Biochemist: What surface does this nanobody cover on its target, the ribonuclease P protein component from Candidatus Nealsonbacteria?

Structural biologist: A hydrophobic patch formed by a helix and neighbouring strands, edged by glutamates, lysines and a basic loop. Every structure and binding effect here comes from a computer model, not a measurement.

Biochemist: The target sequence is: MPKENRLSKEKDFERVFAGGKSFKEKKIVLKKAENNLDFSRFGFIVGKRVSLKAVERNRIKRKMRESAKTNNLKKGYDAVVIALPGIKEDEIENDMRMLFKKSRMFKNEENINSSN

The starting nanobody is: QVQLVESGGGLVQSGDSLRLSCTASGRIAILLDMGWYRQAPGKRRELVADIIAVEYINYADSVKGRFTISRDNTKDTVYLQMNSLKPEDTAVYYCNAIALRTGEEYWGKGTQVTVSS

Modelled complex:
Amino acid sequence: MPKENRLSKEKDFERVFAGGKSFKEKKIVLKKAENNLDFSRFGFIVGKRVSLKAVERNRIKRKMRESAKTNNLKKGYDAVVIALPGIKEDEIENDMRMLFKKSRMFKNEENINSSN
Amino acid sequence: QVQLVESGGGLVQSGDSLRLSCTASGRIAILLDMGWYRQAPGKRRELVADIIAVEYINYADSVKGRFTISRDNTKDTVYLQMNSLKPEDTAVYYCNAIALRTGEEYWGKGTQVTVSS
Repeated sequence: MPKENRLSKEKDFERVFAGGKSFKEKKIVLKKAENNLDFSRFGFIVGKRVSLKAVERNRIKRKMRESAKTNNLKKGYDAVVIALPGIKEDEIENDMRMLFKKSRMFKNEENINSSN
Repeated sequence: QVQLVESGGGLVQSGDSLRLSCTASGRIAILLDMGWYRQAPGKRRELVADIIAVEYINYADSVKGRFTISRDNTKDTVYLQMNSLKPEDTAVYYCNAIALRTGEEYWGKGTQVTVSS
């Protein structure tokens, strides 16, 4: 994920977390808010309730980040994506796709009908 | 740098209610998860209830329908309303929290709940 598409400042996480619209697919939550920029920014959170092992948390975070194909997603949003306990790593790609569909984050419908 | 302070524990009779509260203080701005665990003598610490990702509530099967967790995000406070208490609910109750950005886990010192028959 390109650097400009990464949410990094504490205040931006707080703004999205406190005031963003929430969407859920299985064990993944997305909160989004408008950002008034010409690009979208994403933050990925995997807490210790998901796993006590940092290696596992980082692997899950990476899989979620890789599933966010920013060239296929709308601009102008900040989004925080949160893993919940019981998340299944082999389902993350599909669950992220359904989550972006539910949250209307795809630029158009061509990216929500991928073959499986 | 987050301190969790529990209150509301005590000695009560079977069938009574108690309300526990836990307030977070310090320089950490947002807590992602807050919840309650309990540990009876000779037993492992077990989850009682939590609120994860600010809004998703979970309960242990043994307390469903009797206990209610709620959270006041403006005060960084989590509550546990415990109704229809049973002697089996006797334990030290611990507040737990997970920080949003760092993922750090915090524990309170615990508050004793004792339910006599």

Numbering runs sequentially along each chain, with no antibody scheme. What sits where?

Structural biologist: The binder's Ile30, Leu32, Val54 and Leu100 surround target Phe17. Its CDR2 loop lies across the strands, while its Asp33, Asp50 and Asn96 engage target Arg49 in the basic loop.

Biochemist: For the first trial, I claim G103Y and the starting design are predicted to bind about equally. True or false?

Structural biologist: True. Gly103 in CDR3 only grazes target Lys48. Tyrosine lies along target Val46, Gly47 and Lys48 and hydrogen-bonds to the Val46 backbone, yet the added contact brings no predicted advantage. The starting design remains the current lead.

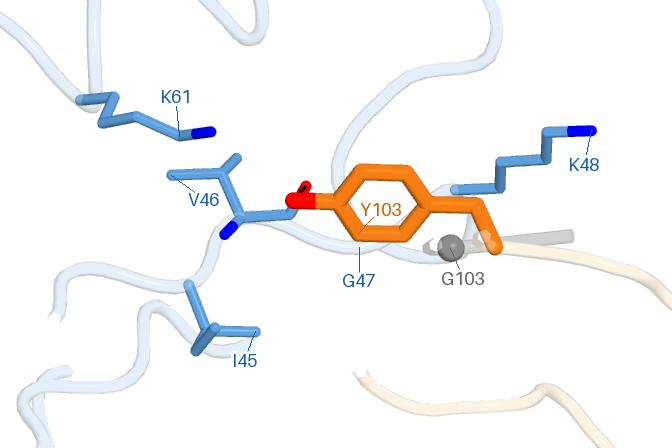
G103Y beside target Val46, Gly47 and Lys48, with the old side chain gray, the new one orange and target residues blue. Only one of the repeated predictions is pictured each time, with dashes for its possible hydrogen bonds; the text follows the consensus of the predictions, so the two can differ.

Biochemist: Would R101I be a predicted gain or loss?

Structural biologist: Neither, so it is not kept. Arg101 in CDR3 forms a salt bridge with target Glu10 and a hydrogen bond to the Ser8 backbone. Isoleucine gives those up but still rests against target Glu10 and Phe13, suggesting the polar bonds add little.

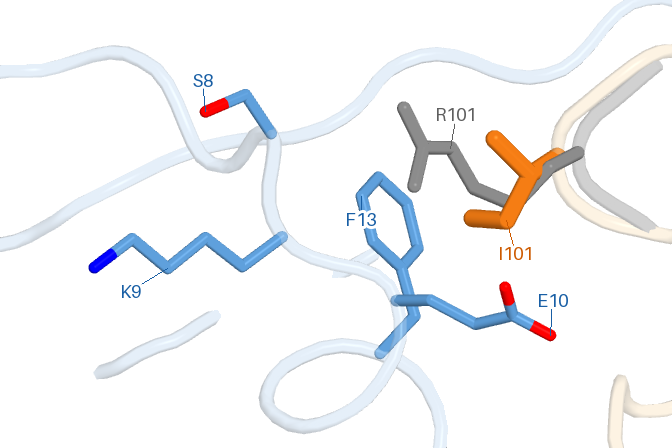
R101I near target Ser8, Glu10 and Phe13.

Biochemist: Does D33L+D50Q push predicted affinity up or down?

Structural biologist: Neither direction, it seems, and the current lead stands. Both aspartates, in CDR1 and CDR2, pair with target Arg49. Leu33 loses contact and Gln50 only brushes it, but the binder's Glu105 takes up a salt bridge to that arginine, perhaps compensating.

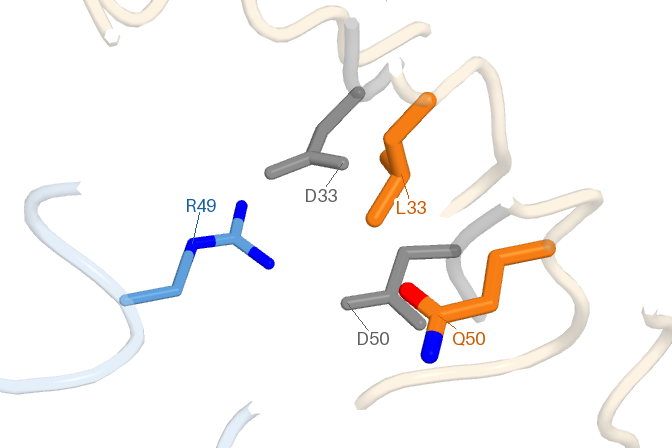
D33L+D50Q around target Arg49.

Biochemist: Suppose someone swaps in I30S. Is that a predicted upgrade?

Structural biologist: No, more of a wash, so Ile30 stays. This CDR1 residue leans on Glu14 and Phe17 of the target helix. Serine trades that packing for a hydrogen bond to target Glu10, apparently an even exchange.

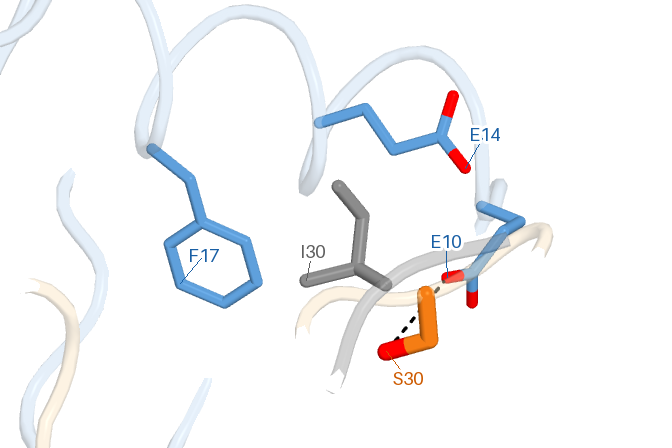
I30S near target Glu10, Glu14 and Phe17.

Biochemist: Does A53G+Y56N leave predicted binding unchanged?

Structural biologist: No, it goes down, and the pair is dropped. In CDR2, Ala53 touches target Ile82, and Tyr56 covers target Lys24 and Val29. Both mutations remove hydrophobic surface, which may be the cost, but the variant's placement is too uncertain to read new contacts.

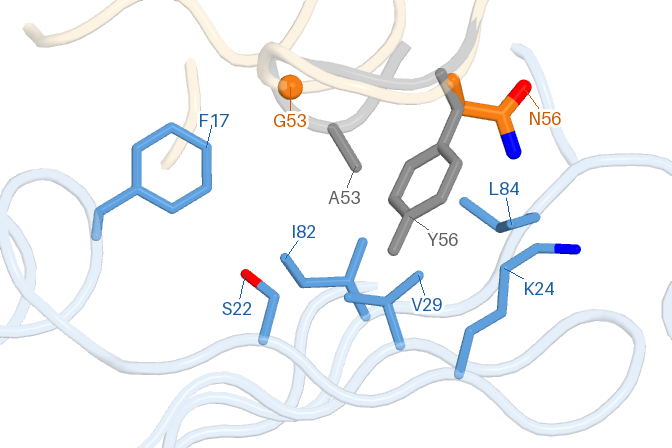
A53G+Y56N laid onto the earlier design's pose, near target Lys24, Val29 and Ile82.

Biochemist: Would I57T be expected to bind less well than the current lead?

Structural biologist: No, about as well, and it is set aside. Neither isoleucine nor threonine at this CDR2 position makes lasting contact with the target, so the added polarity probably goes unnoticed.

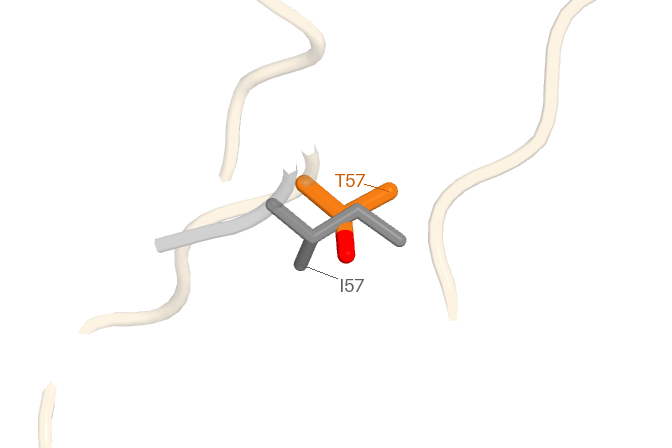
I57T, with no target residue close enough to be drawn.

Biochemist: I claim V54L+N58R+I98E and the current lead bind about equally. True or false?

Structural biologist: False; the variant is predicted to bind better and becomes the current lead. Leu54 keeps valine's contact with target Phe17. Arg58 reaches target Pro85, which asparagine does not, though it brings positive charge near target Arg49. In CDR3, Ile98 rests on Arg49, whereas Glu98 lies against target Gly47 and Lys48 and hydrogen-bonds to the Lys48 backbone. An acid plausibly suits that basic loop, but the mutations share the credit.

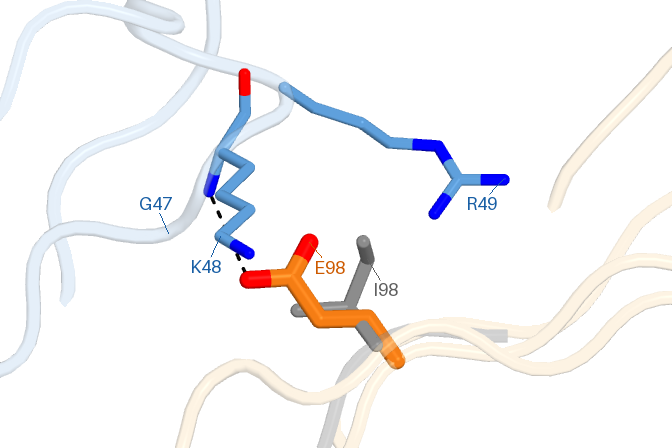
I98E beside target Gly47, Lys48 and Arg49.

Biochemist: Is D50E+E98D+R101L a gain or a loss in the model?

Structural biologist: A loss, so it is discarded. Glu50 preserves the salt bridge to target Arg49. The shorter Asp98 also pairs with Arg49 but lets go of target Gly47 and Lys48. Leu101 keeps the packing against target Glu10 and Phe13 without arginine's polar bonds. Since isoleucine is tolerated there, I suspect the altered reach of the acids, though nothing isolates it.

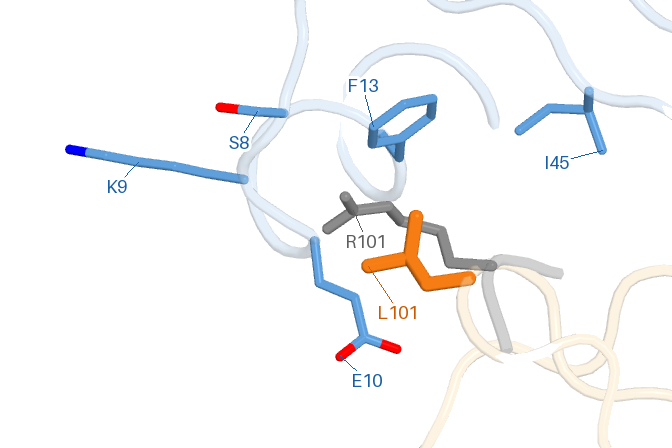
R101L near target Ser8, Glu10 and Phe13.

Biochemist: What is your view of G103P: predicted affinity up or down?

Structural biologist: Neither, and glycine stays. Proline turns a glancing touch into packing against target Lys48 and Arg57, with a hydrogen bond from its backbone to Lys48. As with tyrosine, the contacts don't explain why no benefit follows.

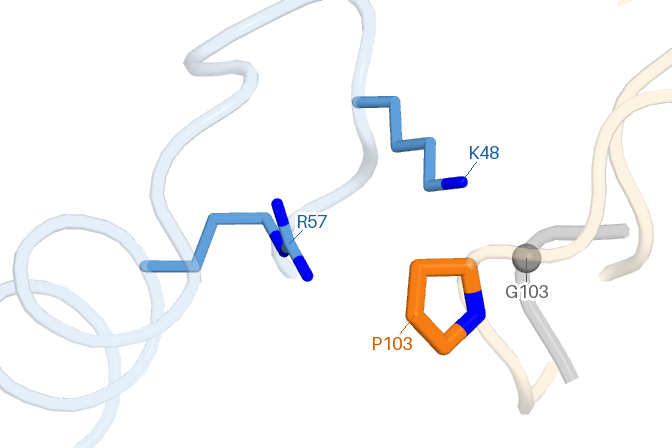
G103P beside target Lys48 and Arg57.

Biochemist: Would swapping in R101T be an upgrade?

Structural biologist: No, the prediction is a wash, and the current lead holds. Threonine loses arginine's bonds to target Ser8 and Glu10, keeping only the contact with Phe13. Again the salt bridge looks dispensable, perhaps because water competes well for such charges.

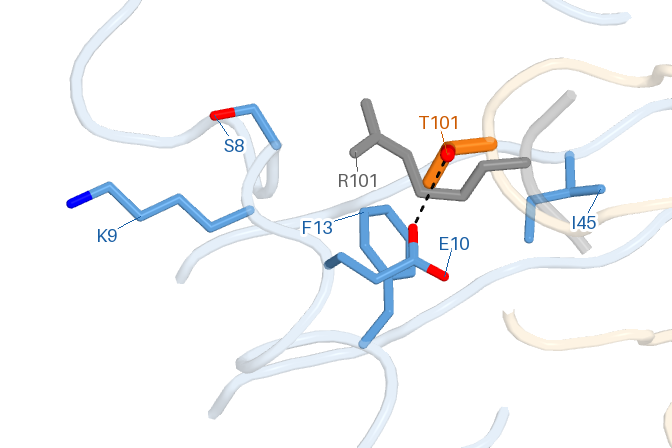
R101T near target Ser8, Glu10 and Phe13.

Biochemist: Does I52L+L54P+G103M leave binding where it is?

Structural biologist: No, predicted binding falls, and none is kept. Residue 52 shifts from target Leu84 and Pro85 to Ile82, and Pro54 abandons target Phe17. The binder's Glu55 loses its salt bridge to target Lys31, while its Tyr56 slides from Lys24 and Val29 to Leu84. Met103 gains target Gly47, Lys48 and Arg57, but proline's rigid backbone may unsettle CDR2 enough to outweigh that.

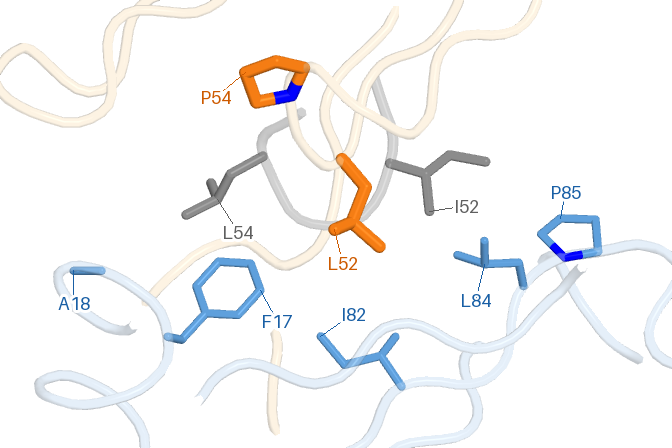
I52L+L54P near target Phe17, Ile82, Leu84 and Pro85.

Biochemist: Would G103L bind less well than the current lead?

Structural biologist: No, it is predicted to bind better, and it takes over as the current lead. Where glycine hardly reaches the target, leucine nestles against Gly47, Lys48 and Arg57, and its backbone hydrogen-bonds to Lys48. The binder's Tyr56 also picks up target Leu84. Lysine and arginine have long carbon stems that can host a hydrophobic neighbour. Since tyrosine and proline bring no gain, leucine's particular shape probably matters.

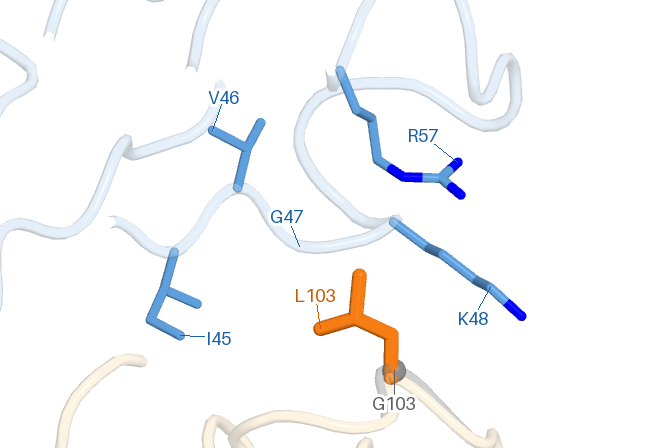
G103L beside target Gly47, Lys48 and Arg57.

Biochemist: My claim is that R27I+L32N ties with the current lead. True or false?

Structural biologist: False; predicted binding improves, and this becomes the current lead. In CDR1, residue 27 stays clear of the target either way. Leu32 presses on target Ile45, whereas Asn32 only skims Phe17, Ile45 and Ile82. The binder's Leu103 gains target Val46 but loses its backbone hydrogen bond, and its Ile52 leaves target Arg49. These contacts don't explain the gain.

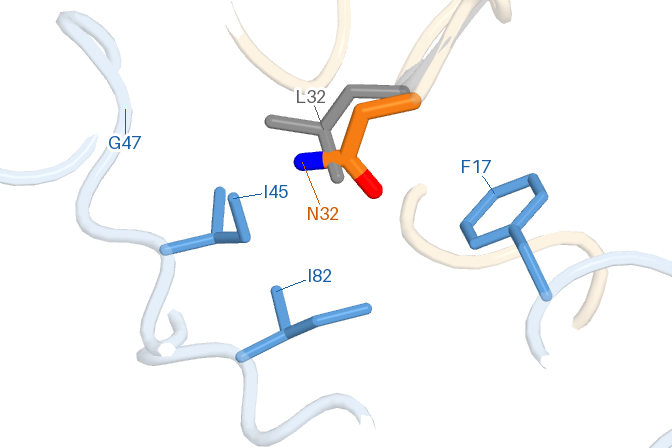
L32N near target Phe17, Ile45 and Ile82.

Biochemist: Would D33N+G35A+L100I be a gain or a loss?

Structural biologist: A predicted loss, so it is dropped. Asn33 still touches target Arg49 but without a salt bridge, and Ala35, like glycine, scarcely meets it. Ile100 retains leucine's contacts with target Phe17 and Ile45. However, the binder's Glu98 and Leu103 lose packing against target Lys48 and Val46, respectively. CDR3 may sit less snugly, though no single mutation can be blamed.

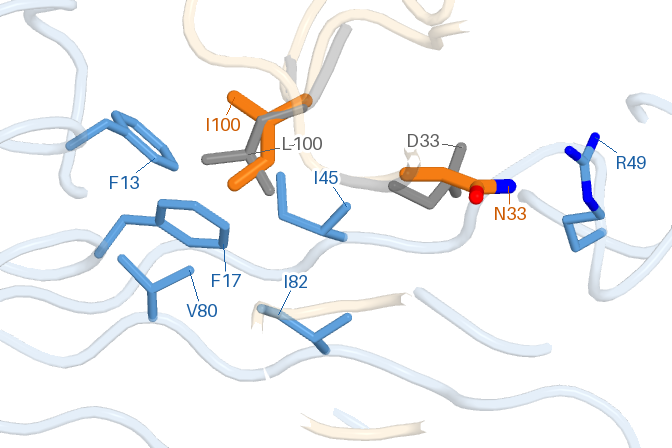
D33N+L100I near target Phe17, Ile45 and Arg49.

Biochemist: Which way does I30Y move the computed affinity?

Structural biologist: Down, so isoleucine stays. In the current lead, Ile30 fits against target Glu10, Phe13, Glu14 and Phe17, with its backbone hydrogen-bonded to Glu10. Tyrosine keeps Glu14 and Phe17 and reaches Ala18, but leaves Glu10 and Phe13. Given the earlier tolerance of serine, the ring may simply be too bulky.

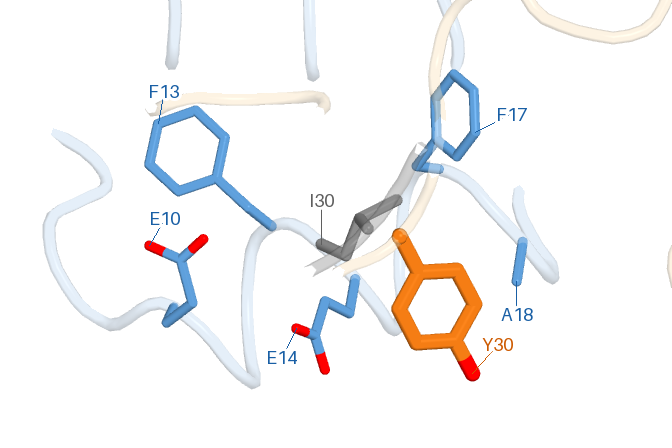
I30Y along target Glu10, Phe13, Glu14, Phe17 and Ala18.

Biochemist: Suppose we take L54V+E98I+L103G. Is that an upgrade?

Structural biologist: No, a predicted downgrade, and these reversions are not kept. Val54 still meets target Phe17 and adds Lys31. But Ile98 moves from target Gly47 and Lys48 to Arg49, losing the hydrogen bond, and Gly103 gives up nearly all of leucine's packing. The binder's Ile30 also slips along the helix. This fits the idea that CDR3's hold on the basic loop matters.

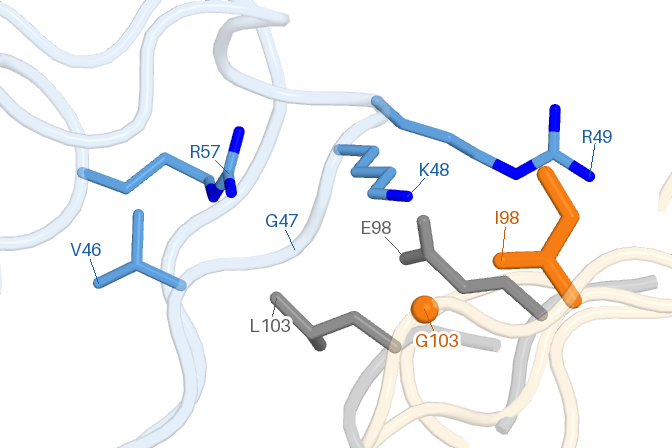
E98I+L103G beside target Val46, Gly47, Lys48, Arg49 and Arg57.

Biochemist: Does L31D+Y56F leave predicted binding unchanged?

Structural biologist: No, it drops sharply, and the current lead stands. Leu31 in CDR1 only brushes target Phe17, whereas Asp31 sits against it, and the binder's Ile30 loses target Glu10, Phe13 and Glu14. Phe56 keeps target Lys24 but trades Leu84 for Val29. A negative charge against an aromatic ring on an acidic helix could be costly, although tyrosine's missing hydroxyl may also count.

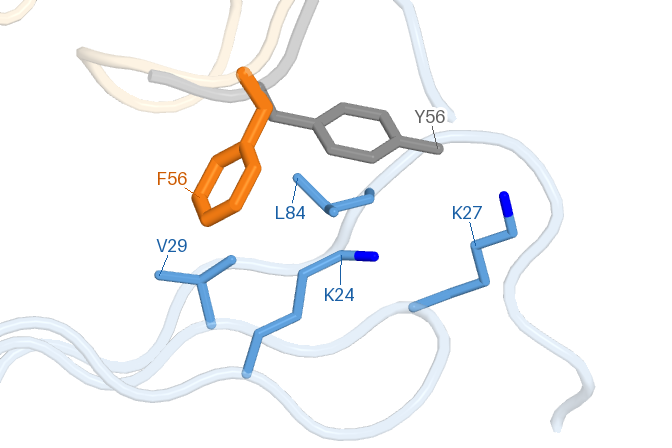
Y56F near target Lys24, Val29 and Leu84.

Biochemist: Would Y56R+N96D+L103M bind less well than the current lead?

Structural biologist: Yes, less well in the prediction, so it is discarded. Arg56 keeps target Leu84 but replaces ring packing against Lys24 with a likely repulsive charge. In CDR3, Asp96 turns a hydrogen bond with target Arg49 into a salt bridge, and Met103 keeps leucine's contacts except target Val46. The new bridge does not rescue the combination.

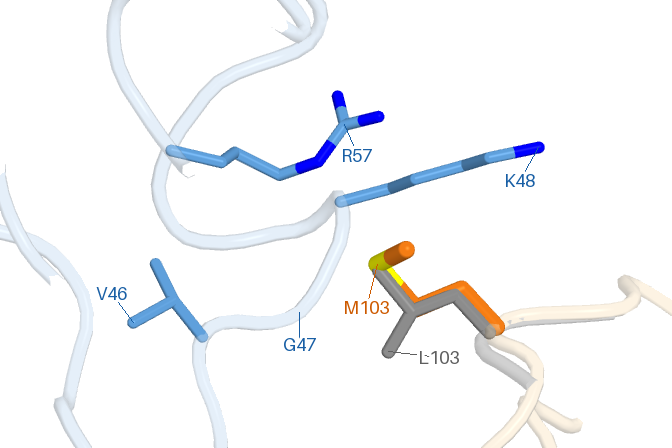
L103M beside target Val46, Gly47, Lys48 and Arg57.

Biochemist: I claim D33A and the current lead bind about equally. True or false?

Structural biologist: False; the variant is predicted to bind better and becomes the current lead. Ala33 still touches target Arg49 without the salt bridge, and the binder's Tyr37 loses its hydrogen bond there. Meanwhile, its Ile52 gains target Arg49 and its Ala53 gains target Val29 and Ile82. With Asp50 and Glu98 nearby, another acid may be redundant. Leucine and asparagine here appear only in combinations, neither improving, so alanine's small size may help by letting CDR2 settle closer.

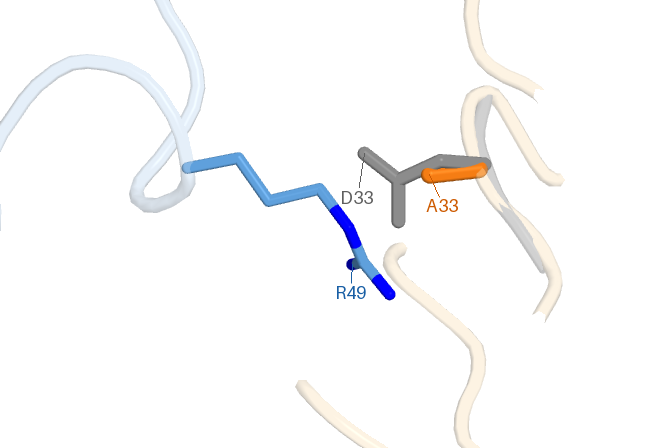
D33A beside target Arg49.

Biochemist: Which design is best overall?

Structural biologist: That one, carrying R27I+L32N+D33A+V54L+N58R+I98E+G103L. It is predicted to bind far better than the start, with a confidently modelled interface.

Its sequence is: QVQLVESGGGLVQSGDSLRLSCTASGIIAILNAMGWYRQAPGKRRELVADIIALEYIRYADSVKGRFTISRDNTKDTVYLQMNSLKPEDTAVYYCNAEALRTLEEYWGKGTQVTVSS

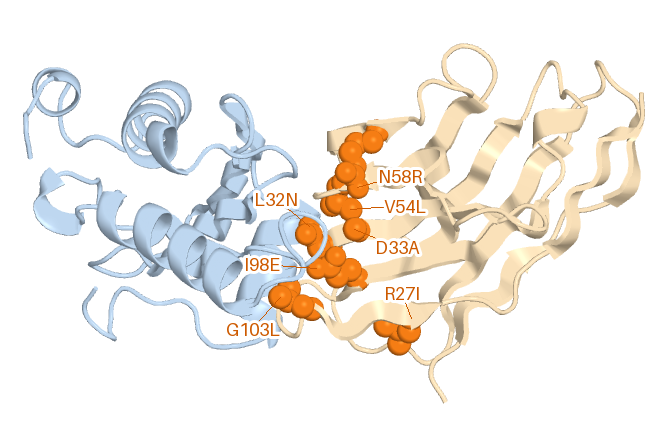
The final complex, with the target pale blue, the binder pale orange and side chains that differ from the start as orange spheres.

Biochemist: So what does this target want from a binder?

Structural biologist: The predictions favor aliphatic side chains around target Phe13 and Phe17, supplied by the binder's Ile30, Leu54 and Leu100. On the strands and adjoining loops, they favor keeping the binder's Ile52, Ala53 and Tyr56 against target Val29, Ile82, Leu84 and Pro85, with its Glu55 paired to target Lys31.

At the basic loop, they favor the binder's Asp50, Asn96 and Glu98 around target Arg49, a small alanine at binder position 33, and leucine at 103 against target Lys48 and Arg57. Binder positions 57 and 101 tolerate the single mutations tried.

They disfavor tyrosine at binder position 30 and, on evidence from combinations only, aspartate at 31, proline at 54 and replacing Tyr56. Well-fitted packing appears to count for more than accumulating salt bridges.